User: The target is a DUF2274 domain-containing protein from unclassified Mesorhizobium: MLFPGQVVMSDELEMLTRVCRTACNERDIPLDSPQAQTLASHVLKLFLNGLMGEEELLSAERNRMKRQAHIAA

The starting antibody Fv, numbered sequentially along each chain (HC and LC), is: VH: QVHLQQSGAELLRPGTSVKMSCKASGYNLVEFLLGWTKQRPGHGLEWIGDIISLFDYINYNEKFKGKATLTADKSSSTAYMQFSSLTSEDSAIYYCARMIESDGGQALMGYWGQGTSVTVSS VL: DIILTQDELSNPVTSGESVSISCRSSKSLVYSNGNTALNWFLQRPGQSPQLLIYLVSNRFSGVSDRFSGSGSGTDFTLEISRVKAEDVGVYYCQQNFDLPWTFGGGTKLEIK

Predicted structure:
């Protein structure tokens, strides 16, 4: 999760929420579901590791979900 | 229509704890930052912290770490703030506020609850 | 912590006049993207605070065009034209630049 001393600002959290909402809506995943919580954790982790752009985060999540759907098939 | 309904006034003794609530209607609490502020007469407004349950993320003002505990219950769309080891300095009105986004993506305290009055008597 | 300083108004304001309320920050509030993280709130007697102005000069939805904000990275002004009875209350500036978020001490507007 977060390292000690790391802080995510409120406007950054709003941006991360938009990424999660968009990715979840595209796959019909309810935001209050365990699947959404897992997705949100991953999005936050990507951000903390330096992927800070909204479009880049969304693209990364879309690609991850495509890989997971392919593997499960 | 966003509405935040806060719990009723509390009269408490020093050394006890209090848990106050902020119930959201008209939106899904999960996806929004909810901030808490303290207002004491003569001391203005102080930010305590904010919580967003989508990420299980909480920011605390360092001044209130160990004093305030922020939680949320997704199923009831209710956020909670608990204060421990109450003193007379904790007597205040406490507000919850939902963050909204500006056109530029900034988080703003746009919708406020009506406040919970806490009085700690000796 | 970033300290926001607000001056008191000298006298109650006559209805219909204009008034300026100041806010000074101990540090620059300018983000790297050029936005300045200074907001204004009004708390009317017996009510919760309400957002008036965000990012120095943008009026929040439903806020009268009698309210305008201006300023630089550390010095900010809220202007209220044609002051009405409904404008009575305490005006707070607030910063979202760095944690902890902080508010100014407030400026009370009274009408004589």
């Amino acid at each position: 999760m977060l390292f000690p001393g790391q802080v995510v600002m409120s406007d950054e959290l709003e941006m991360l929420t938009r990424v999660c909402r968009t990715a979840c809506n595209e796959r019909d995943i309810p935001l209050d579901s365990p699947q959404a919580q897992t997705l949100a954790s991953h999005v936050l982790k990507l951000f903390l590791n330096g992927l800070m752009g909204e479009e880049e985060l969304l693209s990364a999540e879309r690609n991850r979900m495509k890989r997971q759907a392919h593997i499960a098939a | 229509q966003v509405h935040l309904q806060q719990s009723g006034a509390e009269l408490l003794r020093p050394g006890t704890s209090v848990k106050m609530s902020c119930k959201a209607s008209g939106y899904n609490l999960v996806e929004f930052l909810l901030g808490w502020t303290k207002q004491r007469p003569g001391h203005g407004l102080e930010w305590i912290g904010d919580i967003i349950s989508l990420f299980d993320y909480i920011n605390y003002n360092e001044k209130f770490k160990g004093k305030a505990t922020l939680t949320a219950d997704k199923s009831s769309s209710t956020a909670y703030m608990q204060f421990s080891s109450l003193t007379s300095e904790d007597s205040a009105i406490y507000y919850c506020a939902r963050m909204i986004e500006s056109d530029g993506g900034q988080a703003l305290m746009g919708y406020w609850g009506q406040g919970t009055s806490v009085t700690v008597s000796s | 912590d970033i300290i926001l300083t607000q001056d008191e108004l000298s006298n109650p304001v006559t209805s219909g006049e204009s008034v300026s309320i100041s806010c000074r920050s101990s540090k620059s509030l300018v983000y790297s993207n050029g936005n300045t993280a200074l907001n204004w709130f009004l708390q009317r007697p017996g009510q919760s605070p309400q957002l008036l102005i965000y990012l120095v000069s943008n009026r929040f939805s439903g806020v009268s065009d009698r309210f305008s904000g201006s300023g630089s990275g550390t010095d900010f002004t809220l202007e209220i034209s044609r002051v009405k009875a409904e404008d009575v209350g305490v005006y707070y500036c607030q910063q979202n630049f760095d944690l902890p978020w902080t508010f100014g001490g407030g400026t009370k507007l009274e009408i004589k």

Advisor: All structures and binding outcomes here are computed predictions, not measurements.

User: HC Tyr57 touches target Leu2, Val8 and Leu13 and hydrogen-bonds to Val8's backbone; LC Leu99 touches target Val7 and Met9. Does HC Y57L with LC L99M improve complementarity?

Advisor: No, predicted binding worsens greatly, with no reliable pose. Leucine cannot supply tyrosine's hydrogen bond, though either mutation could be responsible.

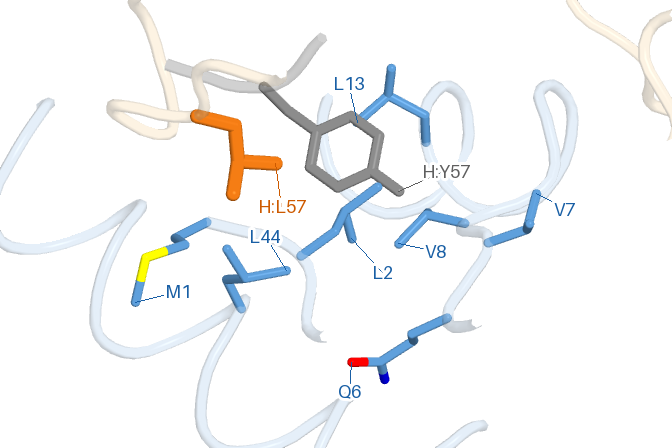
HC Y57L near target Val8 and Leu13, with the old side chain gray, the new orange and target residues blue. Throughout, dashed lines are the polar contacts of just the one model drawn; the text counts only contacts that most of the models share.

User: HC Leu54 contacts target Thr17, Cys20 and Ala40. True or false: a variant with HC L54Y and Y57F binds about as well as the parent sequence?

Advisor: False; it is predicted to bind far worse, and its placement is uncertain. Crowding at HC 54 or losing the HC Tyr57 hydroxyl may explain this.

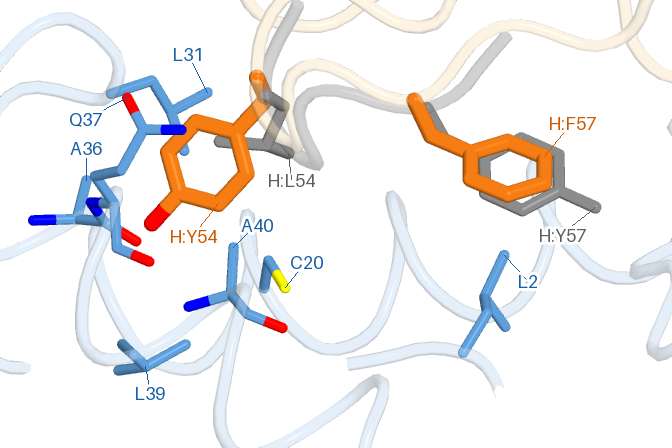
HC L54Y and Y57F near target Leu2, Cys20 and Ala40.

User: HC Ile52 rests against target Leu13; LC Asp98 grazes target Met9. How would you classify HC I52L with LC D98E?

Advisor: Enhancing, by prediction, so this becomes the parent sequence. HC Leu52 keeps the contact, while LC Glu98 has no lasting one. The pose shifts, bringing HC Gln106 against target Met9, which may help.

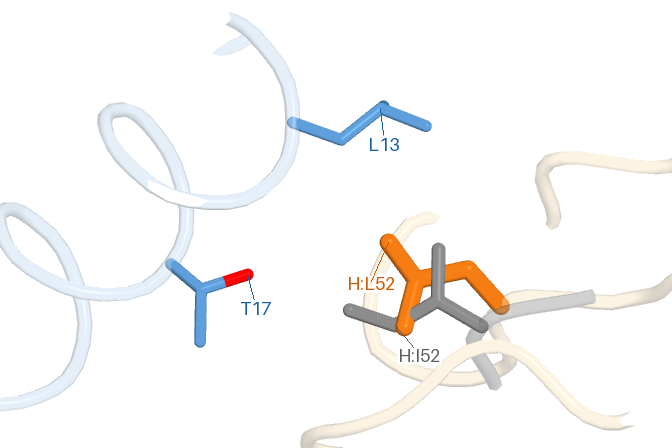
HC I52L near target Leu13 and Thr17.

User: HC Leu52 touches target Leu13, and HC Asp56 hydrogen-bonds to target Gln37. Would HC L52W with D56F be a gain or a loss?

Advisor: A large predicted loss, without a dependable pose. Two bulky rings may not fit, and phenylalanine cannot make that hydrogen bond.

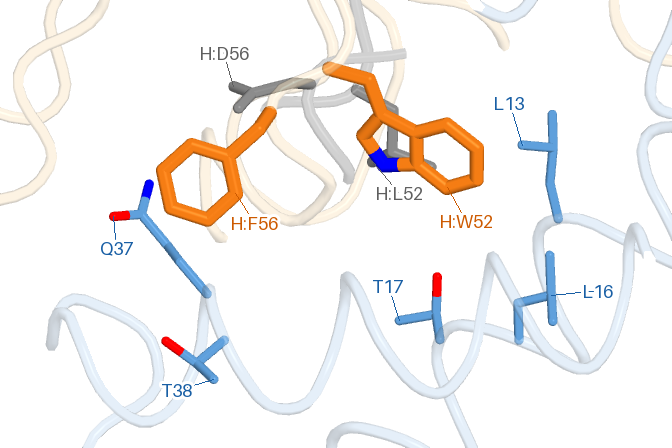
HC L52W and D56F near target Leu13 and Gln37.

User: Following HC Leu52, HC Ser53 brushes target Gln37, and HC Leu54 contacts target Thr17, Cys20, Leu31 and Ala40. How does affinity change with HC L52T, S53P and L54M?

Advisor: Predicted affinity rises, and all three carry forward. HC Thr52 still meets target Leu13, HC Met54 keeps target Cys20 and Ala40, and HC Asn59 regains a hydrogen bond to target Val8's backbone. HC Pro53 lacks a stable contact but may stiffen the loop.

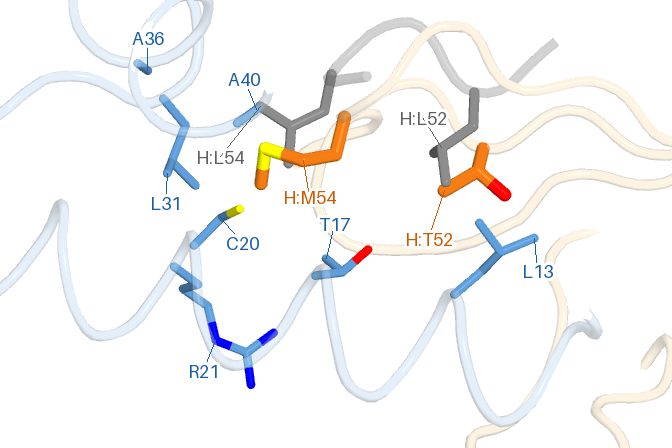
HC L52T and L54M near target Leu13, Cys20 and Ala40.

User: HC Asn28 skims target Leu31, HC Glu31 salt-bridges target Arg21, and HC Gln106 hydrogen-bonds to target Ser10 and Asp11. Will binding be less tight after HC N28M, E31T and Q106D?

Advisor: Yes, far less tight in the prediction, with no trustworthy pose. Threonine cannot form the salt bridge, and aspartate may repel target Asp11.

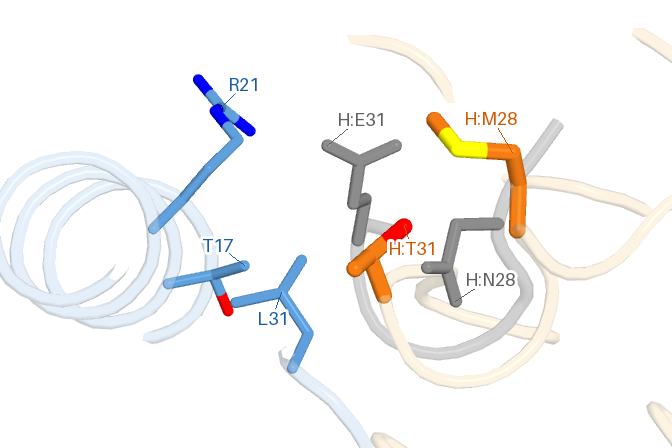
HC E31T and N28M near target Arg21 and Leu31.

User: HC Phe55 nestles among target Leu16, Thr17, Cys20, Ala40 and Leu44. HC Tyr57 and Asn59 hydrogen-bond to target Val8, and HC Ser102 to target Glu14. Do HC F55W, Y57T, N59Q and S102Y improve the fit?

Advisor: No, modelled binding worsens sharply and the pose is unresolved. Disturbing hydrophobic packing and several hydrogen bonds together is probably too much.

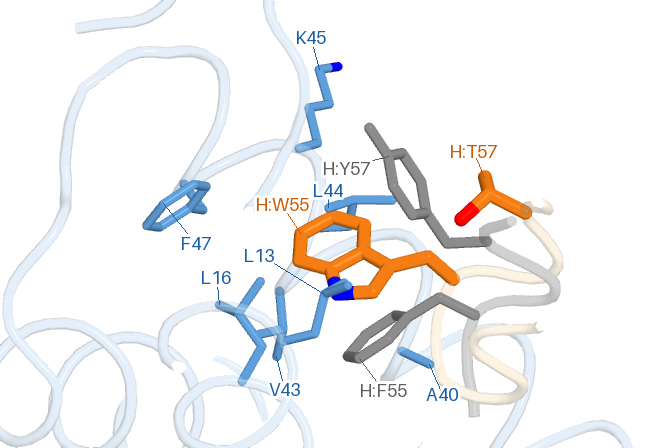
HC F55W and Y57T near target Leu13, Leu16 and Leu44.

User: HC Met54 touches target Cys20 and Ala40, HC Ser102 bonds to target Glu14, and HC Leu29 and Met99 lack stable contacts. True or false: HC L29F, M54L, M99S and S102T leave binding about equal?

Advisor: False; this variant is predicted to bind better and becomes the parent sequence. HC Leu54 again reaches target Thr17 and Leu31, perhaps offsetting the lost bonds to target Glu14, but no mutation's effect is isolated.

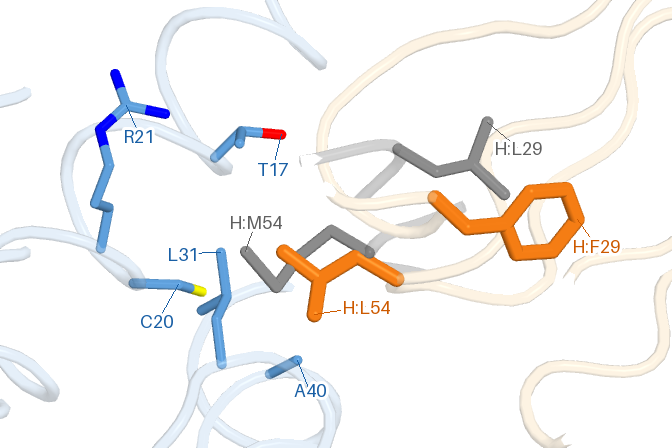
HC M54L and L29F with target Thr17, Cys20 and Leu31.

User: HC Asn28 grazes target Leu31 and Asp32; HC Thr52 now only brushes target Leu13. Is HC N28S with T52L enhancing, neutral or detrimental?

Advisor: Detrimental, as modelled. HC Leu52 packs against target Leu13, but HC Leu33 leaves target Ser10 and HC Asn59 loses its backbone bond, suggesting that leucine displaces its neighbours.

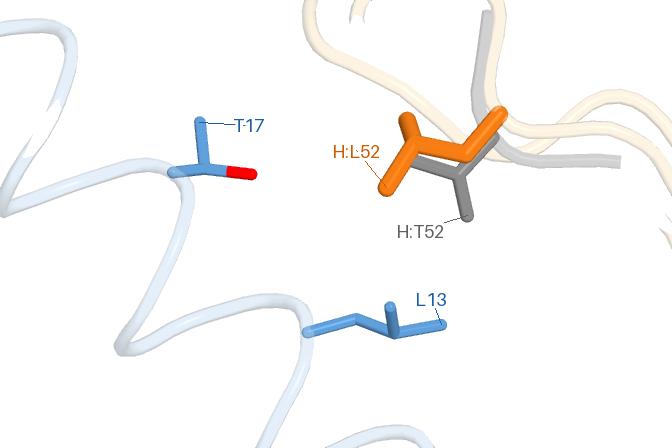
HC T52L near target Leu13 and Thr17.

User: HC Phe32 has no lasting target contact. Would HC F32Y with N28S be a gain or a loss?

Advisor: Neither, by prediction, so the parent sequence stays. Neither new residue steadily engages the target, which probably explains the tolerance.

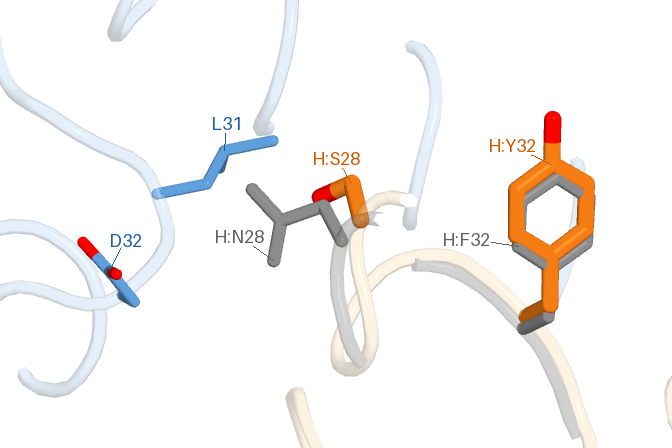
HC N28S and F32Y with target Leu31 and Asp32.

User: Of HC Thr52, Pro53, Thr102 and LC Glu98, only the first has even a light contact, with target Leu13. Describe the effect of HC T52I, P53S and T102S with LC E98D.

Advisor: Predicted affinity falls steeply. HC Ile52 meets target Leu13 and HC Ser53's backbone bonds to target Gln37, but HC Leu54 loses target Thr17 and Leu31. The threonine and proline pair may position this loop better.

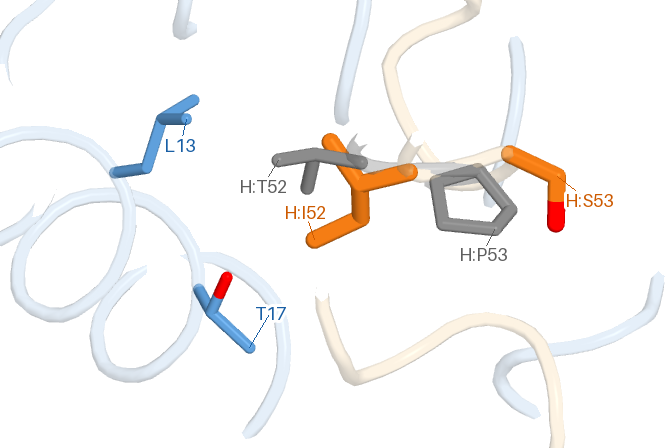
HC T52I and P53S near target Leu13 and Thr17.

User: HC Glu101 lies against like-charged target Glu14, and LC Leu99 against target Met9. Will binding be less tight after HC E101Y, the peripheral HC N28D and LC L99A?

Advisor: Yes, it is predicted to be much looser. HC Tyr101 touches target Leu13 and Glu14, but the other two lose contact, and the pose shifts, breaking HC Tyr57's backbone bond. These losses may outweigh any relief of repulsion.

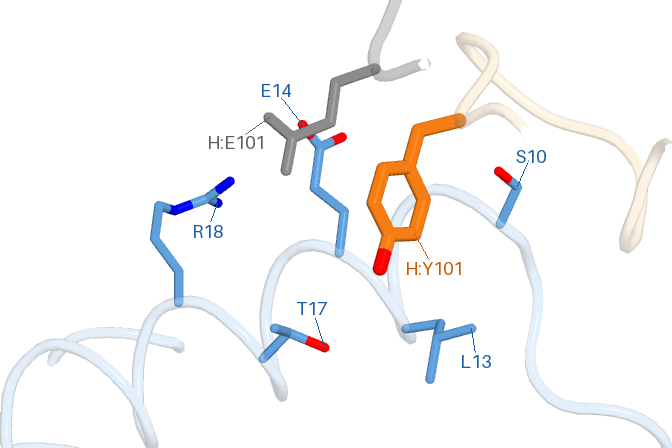
HC E101Y near target Leu13, Glu14 and Arg18.

User: HC Val30 touches target Leu31 and Asp32; HC Ala107's backbone hydrogen-bonds to target Ser10. Does HC V30I with A107G improve complementarity?

Advisor: No, computed binding worsens greatly. The contacts persist, so they don't explain it; glycine might loosen the loop.

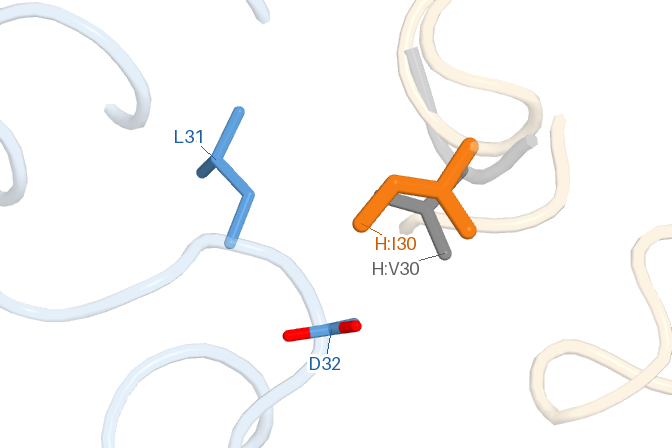
HC V30I near target Leu31 and Asp32.

User: HC Leu33 touches target Ser10, HC Tyr57 holds target Val8 and Leu13, and HC Asn28 remains peripheral. True or false: HC N28L, L33P and Y57R leave binding about equal?

Advisor: False; predicted binding is far worse, and no clear pose emerges. Proline may distort the backbone, and arginine may suit the hydrophobic patch poorly.

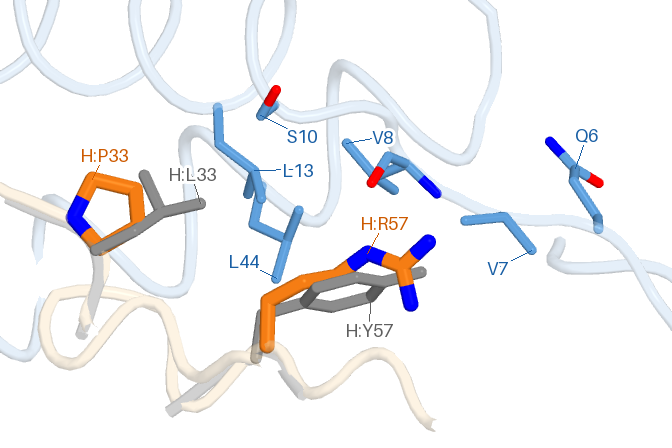
HC Y57R and L33P near target Val8, Ser10 and Leu13.

User: How would you classify HC N28S and F32Y combined with T52L, at the light contact with target Leu13?

Advisor: Detrimental to predicted affinity. HC Leu52 meets target Leu13, while HC Leu33 and Asn59 again lose their contacts. The other two mutations are neutral together, which implicates T52L.

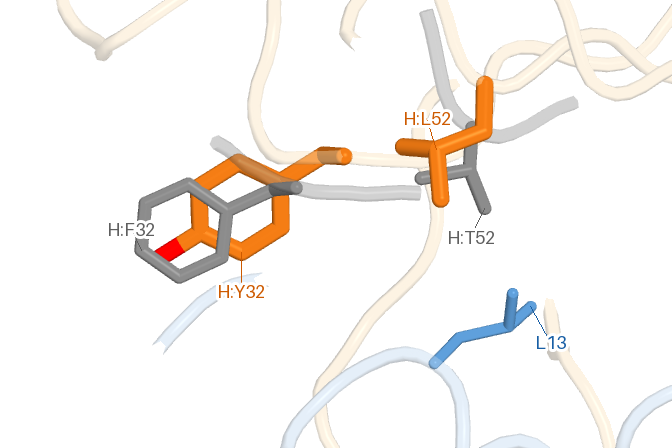
HC T52L and F32Y with target Leu13.

User: LC Trp101 rests on target Met9; HC Phe29 has no stable contact. Would LC W101D with HC F29L be a gain or a loss?

Advisor: A large predicted loss. The antibody docks differently, with LC Asp101 salt-bridging target Arg67. Removing the ring beside target Met9 plausibly undermines the original site.

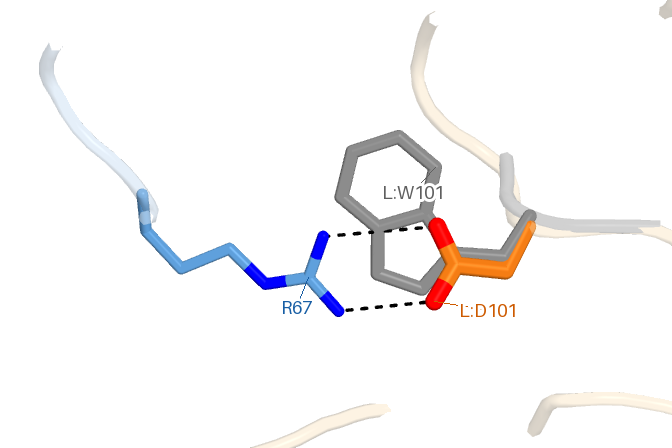
LC W101D with target Arg67.

User: HC Leu34 and Leu108 lack lasting contacts, and HC Asn28 skims target Leu31 and Asp32. Describe the effect of HC N28S, L34I and L108A.

Advisor: Predicted affinity holds steady, probably because none of the replacements engages the target. The parent sequence stays.

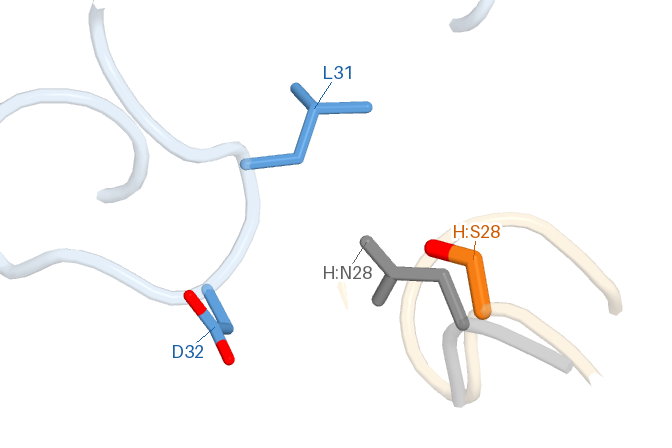
HC N28S near target Leu31 and Asp32.

User: Which design is best overall?

Advisor: The variant carrying HC L29F, I52T, S53P, M99S and S102T with LC D98E, predicted to bind far better than the start: VH: QVHLQQSGAELLRPGTSVKMSCKASGYNFVEFLLGWTKQRPGHGLEWIGDITPLFDYINYNEKFKGKATLTADKSSSTAYMQFSSLTSEDSAIYYCARSIETDGGQALMGYWGQGTSVTVSS VL: DIILTQDELSNPVTSGESVSISCRSSKSLVYSNGNTALNWFLQRPGQSPQLLIYLVSNRFSGVSDRFSGSGSGTDFTLEISRVKAEDVGVYYCQQNFELPWTFGGGTKLEIK

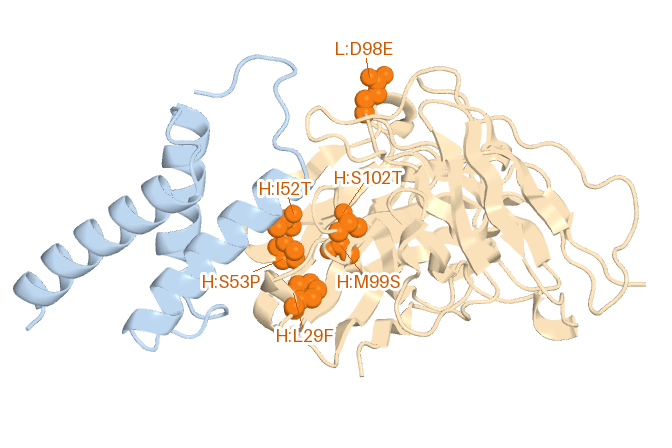
The final complex, with the target pale blue, the binder pale orange and side chains that differ from the start as orange spheres.

User: What does this target want from a binder?

Advisor: The predictions favor hydrophobic HC Leu54 and Phe55 against the target helices around Cys20 and Ala40, preceded by small HC Thr52 and rigid HC Pro53. LC Leu99 and Trp101 give target Met9 a nonpolar surface.

They also favor keeping the polar contacts: HC Tyr57 and Asn59 with target Val8's backbone, HC Gln106 with target Ser10 and Asp11, and acidic HC Glu31 with target Arg21.

They disfavor larger side chains at HC 52 in the final loop, replacing HC Tyr57, shrinking the LC contacts, and pairing HC V30I with A107G. Every variant combines mutations, so most single-position preferences remain inferences.